# Mutating a minibinder against the UPF0102 protein DBX45_01420

The target was DBX45_01420, a UPF0102 family protein from an Oscillospiraceae bacterium. Its site comprised strand residues, including Glu113, Tyr115 and Ile122 to Ile127, and loop residues Gly73 to Ala81, Glu128, Thr138 and Val139.

Target sequence: MKDKAAEFITPEEQAKHKRAVGADGETAACELLGKKGYEITARNYRAGRGEIDIIARSERHIVFVEVKTRTAGTLIQGAAAVDRGKRRSIIACARQYLDTHQLDLYPRFDVIEVYTQDGSVIEINHIENAFDGRGRPTV

Starting 64-residue binder: MSREELERLFREFLEYYRRRKGEPGFIGTWDALKEFFRERGLDPEEYGWDLHVIFRMMKRRLRQ

Here is the predicted structure of the unmutated complex.
Amino acid sequence: MKDKAAEFITPEEQAKHKRAVGADGETAACELLGKKGYEITARNYRAGRGEIDIIARSERHIVFVEVKTRTAGTLIQGAAAVDRGKRRSIIACARQYLDTHQLDLYPRFDVIEVYTQDGSVIEINHIENAFDGRGRPTV
Amino acid sequence: MSREELERLFREFLEYYRRRKGEPGFIGTWDALKEFFRERGLDPEEYGWDLHVIFRMMKRRLRQ
């Protein structure tokens, strides 16, 4: 039965289905960024010994995103914390990206926390401006 | 804003969060906090530091 049934999936059903399929934290983060109007320009960008999970852009910003996936109920030190070594690695990698791309955009470093339970995403926190270009946490 | 005002705002946010997390369209604590600020006339873009402080307070509370 070659059908049109798939074309009648409601937006809500499509969203729920996509969340279940994309329980991978990085995919969920990309979907959230897309819904917010960001364009994903790179995933798993590597330069030197560093890696950036997601690079996204808006009208004014080029955003370097670290994705942290957690199982619900698991405690991790500090909210949204990315250790100092990781922050420095991300910044060095971002500088390489900026050196090889002519962009008229303000750099920003974000963290996206993805909480999963039973293979499903139950909460996502897109923490804008989590640290600055010198690696200092906002708080 | 002062430490005292941040603590008051955090307590008000806790009440907001308990209602909000069970409602349609809840994405997460960070976005709920941004909504909460907007409802009180506080632009999240202007109050970024305060958002981060309250988010940290919330994370400590939720860790039990």

All structures and outcomes here were computed, and none was measured. Each mutant of the binder was compared with the reference, the best design up to that point. Mutations were carried forward only when a mutant became the new reference.

## Phenylalanine in place of Lys34 and Lys59

Introduced into the reference, these two phenylalanines produced a large loss in predicted binding. Lys34, in helix 2, had formed a salt bridge with target Glu128. Lys59, in helix 3, had formed one with target Glu113 and hydrogen-bonded to Tyr115. Phenylalanine can do neither, though the two mutations were not separated.

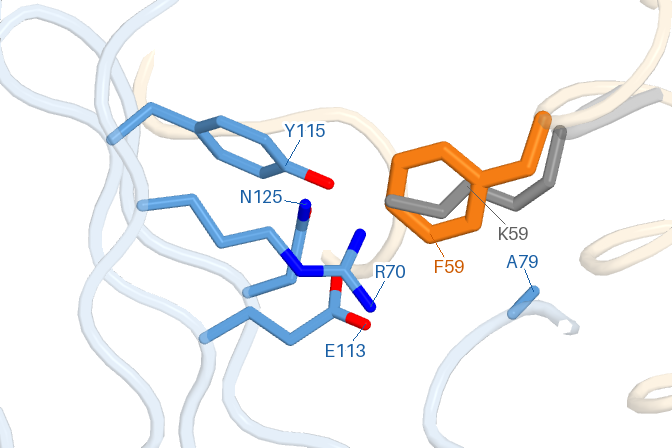
Phenylalanine (orange) in place of Lys59 (gray), overlaid on the reference pose, near target Glu113 and Tyr115 (blue). Dashes in these pictures mark polar contacts in a single prediction; some don't hold up in repeat predictions, and the text doesn't count them.

## Leucine in place of Trp30

The Leu30 mutant was predicted to bind far more weakly than the reference, with no reliable pose. In helix 2, Trp30 had lain against target Asn125, His126 and Ile127, hydrogen-bonding to Glu128 and the His126 backbone. Leucine is smaller and lacks a side-chain donor, so both packing and bonding probably suffered.

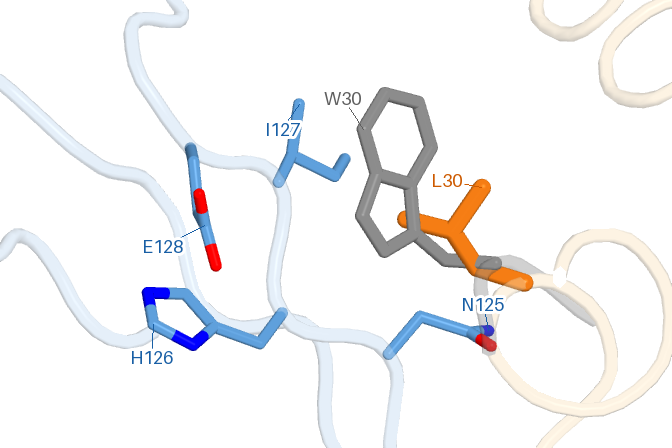
Leucine in place of Trp30, beside target Asn125 to Glu128.

## Lysine in place of Tyr17

With lysine at position 17, the modelled target was engaged far worse. Tyr17, in helix 1, had only grazed target Glu123, so the contacts did not explain this. The ring may have supported the binder's own fold.

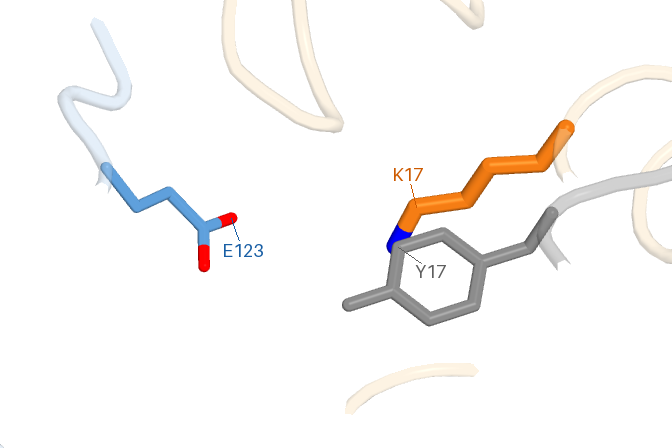
Lysine in place of Tyr17, near target Glu123.

## Methionine in place of Phe55, isoleucine in place of Arg63

This pair likely disfavored complex formation. Phe55, in helix 3, had rested on target Asn125 and Ile127, whereas methionine only brushed Asn125 and Val139. Ile63, in the terminal loop, gained packing on target Ala79. Despite some new contacts elsewhere, binder Thr29 and Trp30 lost hydrogen bonds to the target strand, a plausible cost.

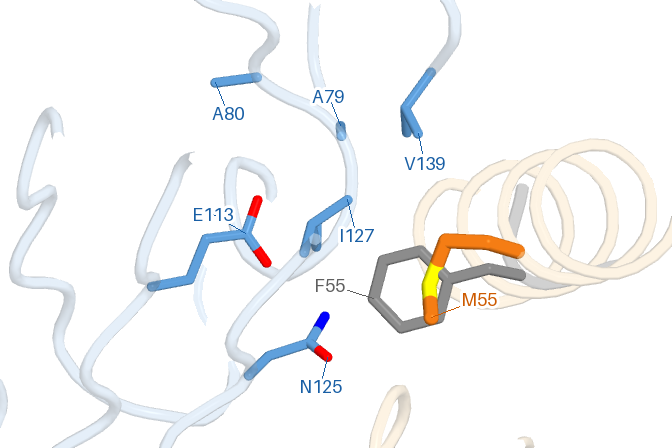
Methionine in place of Phe55, near target Asn125, Ile127 and Val139.

## Asparagine in place of Phe26, tryptophan in place of Arg63

Per the model, these mutations probably lowered affinity sharply, leaving no trustworthy pose. Loop residue Phe26 had leaned on target Glu123, while Arg63 had skimmed target Gln77 and Gly78. Lost aromatic packing or added bulk could have been responsible.

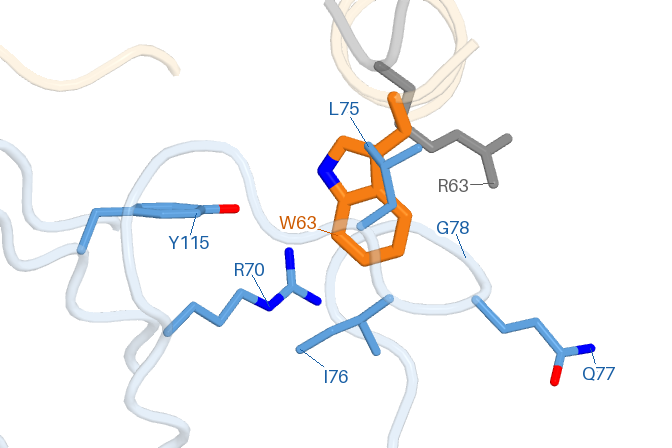
Tryptophan in place of Arg63, overlaid on the reference pose, near target Gln77 and Gly78.

## Asparagine in place of Asp31

Introduced into the reference, Asn31 produced a large loss in predicted binding. Asp31, in helix 2, had formed a salt bridge with target Lys36. Asparagine keeps the shape but drops the charge, suggesting that charge mattered in this pose.

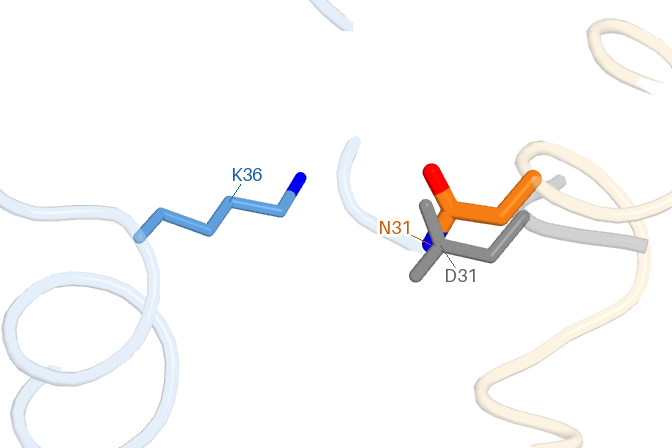
Asparagine in place of Asp31, near target Lys36.

## Alanine in place of Gly28

The Ala28 mutant was computed to bind far more weakly than the reference. Gly28 sat in the loop before helix 2, lightly touching target Glu123 to Asn125. Even a methyl group may have crowded that strand or strained a turn suited to glycine.

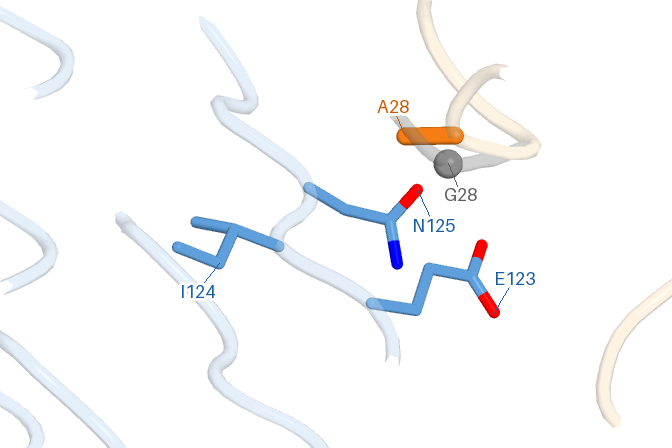
Alanine in place of Gly28, beside target Glu123, Ile124 and Asn125.

## Tyrosine in place of Phe55

With tyrosine at position 55, predicted engagement of the target was worse. The ring still lay on target Asn125 and Ile127 and added hydrogen bonds to Glu113 and Asn125. These may not have repaid the cost of stripping water from the hydroxyl.

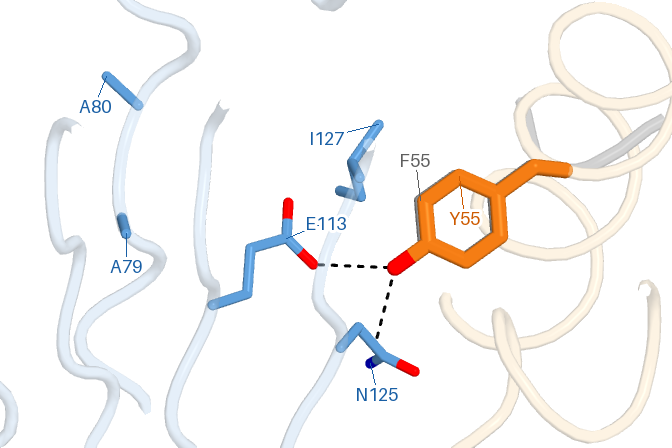
Tyrosine in place of Phe55, near target Glu113, Asn125 and Ile127.

## Leucine in place of Ile27, serine in place of Thr29

Together, these likely disfavored complex formation, and by a wide margin. Leu27 kept the loop's backbone hydrogen bond with target Ile124 but lost packing on Leu32. Ser29 retained threonine's bonds to target Glu123 and Asn125. So small a change in contacts hardly explained the result; both mutations removed β-branching, perhaps loosening this segment.

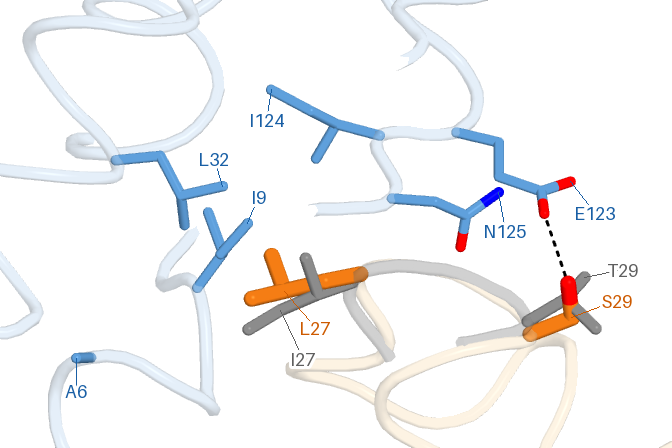
Leucine in place of Ile27 and serine in place of Thr29, near target Leu32 and Glu123 to Asn125.

## Tryptophan in place of His52

Per the model, Trp52 probably lowered affinity greatly, and no dependable pose emerged. His52, in helix 3, had nestled against target Thr138 and Val139 and hydrogen-bonded to the Glu128 backbone. The larger indole may not have fitted.

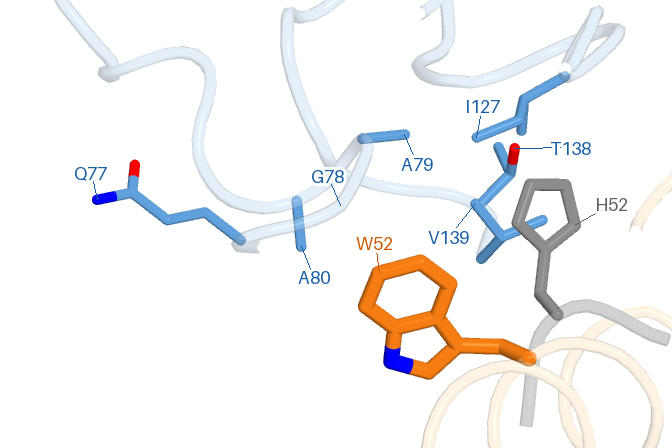
Tryptophan in place of His52, near target Ile127, Thr138 and Val139.

## Glutamine in place of Trp49

Introduced into the reference, Gln49 produced a gain in predicted binding, and this mutant became the reference. Trp49, in helix 3, had packed against target Thr138 and Val139, which glutamine merely grazed. Binder Trp30 also lost its hydrogen bond to target Glu128. The contacts did not explain the gain, though a smaller polar residue may have suited this position near the target's C-terminus.

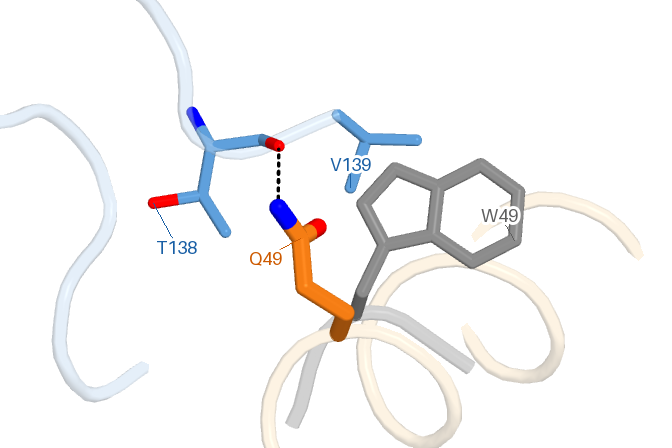
Glutamine in place of Trp49, near target Thr138 and Val139.

## Valine in place of Phe55

The Val55 mutant was predicted to bind far more weakly than the reference. Valine probably could not reach across target Asn125 and Ile127 as the ring had, and it is also a poor helix former.

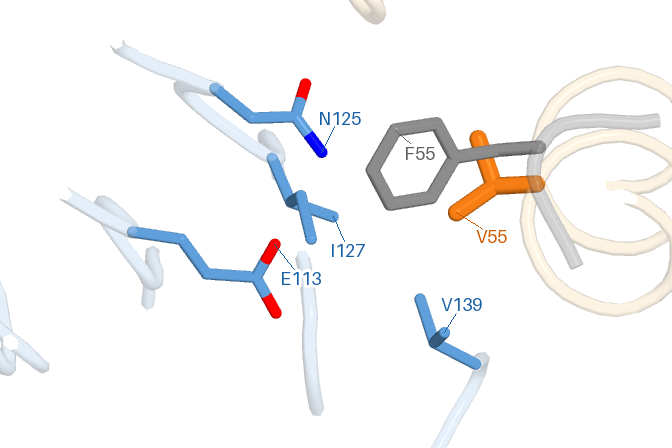
Valine in place of Phe55, near target Asn125 and Ile127.

## Arginine in place of Ile27, asparagine in place of Gln49

With both in place, the modelled target was engaged worse. Arg27 kept the backbone bond to target Ile124 but traded packing on Leu32 and Ile124 for Ile9. Asn49 settled against target Val139. Binder Asp31 lost its salt bridge to target Lys36. Arginine may have suited this hydrophobic patch poorly, but it was not tested alone.

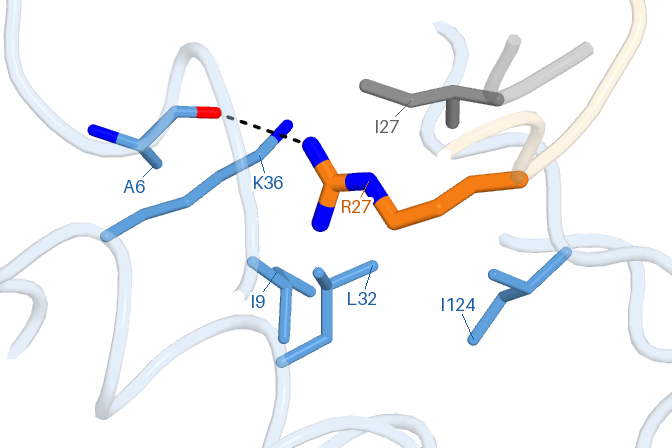
Arginine in place of Ile27, near target Ile9, Leu32 and Ile124.

## Methionine in place of His52, isoleucine in place of Arg63

This pair likely favored complex formation, and the mutant became the reference. Met52 gave up histidine's hydrogen bonds to the backbone of target Glu128 and Asn129, and packed on Ile127 and Val139, nonpolar partners that suit a flexible hydrophobic chain. Arg63 had rested on target Gln77, whereas Ile63 made no lasting contact.

The pose shifted, bringing binder Phe55 and Arg56 to target Ala79, while binder Phe26, Ile27 and Trp30 each shed a packing contact. Neither mutation could be credited alone.

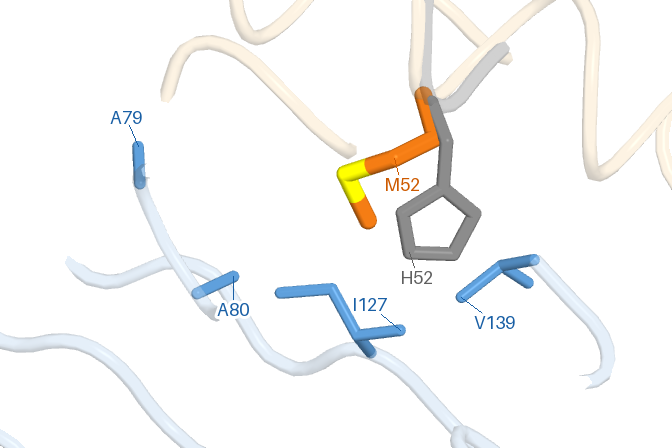
Methionine in place of His52, with the previous binder overlaid on the new pose, near target Ile127 and Val139.

## Threonine in place of Gly28, valine in place of Leu62

Per the model, these mutations probably lowered affinity steeply. Thr28 pressed on target Glu123, and in a shifted pose binder Ile27 lost its backbone bond to target Ile124, consistent with crowding. In the terminal loop, Leu62 had covered target Gly73 to Leu75, but the shorter valine scarcely reached Gly73. Either change could have contributed.

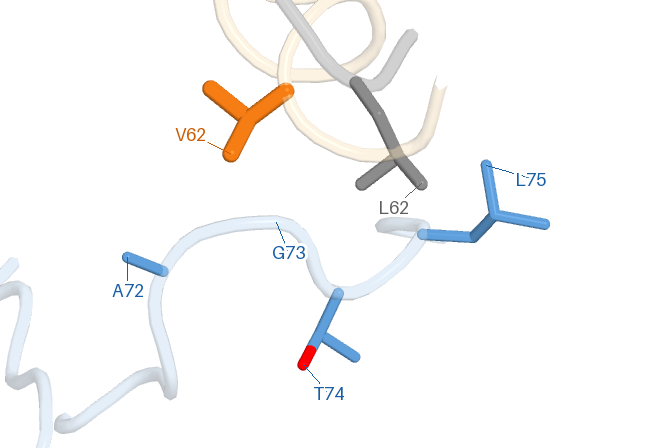
Valine in place of Leu62, near target Gly73, Thr74 and Leu75.

## Leucine in place of Phe26, glutamate in place of Gly48

Introduced into the reference, this pair produced a large loss in predicted binding. Phe26 had only brushed target Ile122, and Gly48, in helix 3, target Val139. Such faint contacts explained little, though the new negative charge may have been repelled by target Glu128.

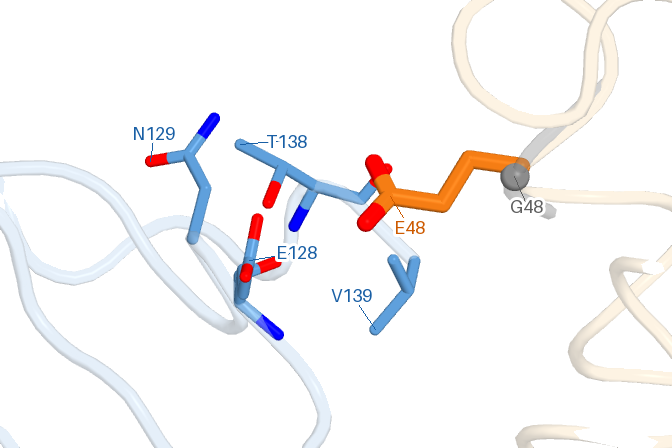
Glutamate in place of Gly48, overlaid on the reference pose, near target Glu128 and Val139.

## The final design

The best design carried glutamine in place of Trp49, methionine in place of His52 and isoleucine in place of Arg63. It was predicted to bind far better than the start, with a confidently modelled interface.

Final sequence: MSREELERLFREFLEYYRRRKGEPGFIGTWDALKEFFRERGLDPEEYGQDLMVIFRMMKRRLIQ

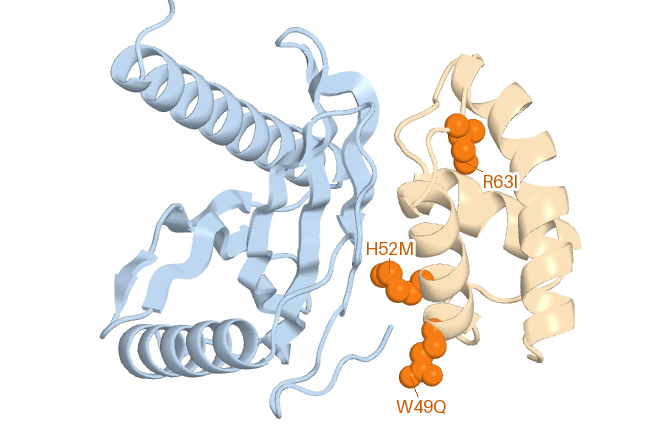
The final complex, with the target pale blue, the binder pale orange and the mutated side chains as orange spheres.

## What this target wants from a binder

The predictions favored a binder lying closely along target Glu123 to Ile127. That meant Ile27 pairing its backbone with target Ile124, glycine at 28, Thr29 hydrogen-bonding to target Glu123 and Asn125, and tryptophan at 30 for packing and bonding together.

On helix 3, they favored phenylalanine at 55, glutamine over tryptophan at 49, and methionine at 52 (tested alongside Ile63) against target Ile127 and Val139. Binder Arg56, Lys59, Arg60 and Leu62 held the target's Gly73 to Ala79 loop, with Lys59 also forming a salt bridge to target Glu123.

The predictions argued against a side chain at 28, a bulky ring at 52, shrinking Trp30, shrinking or hydroxylating Phe55, and, at least in the starting design, neutralizing Asp31 or putting lysine in place of Tyr17.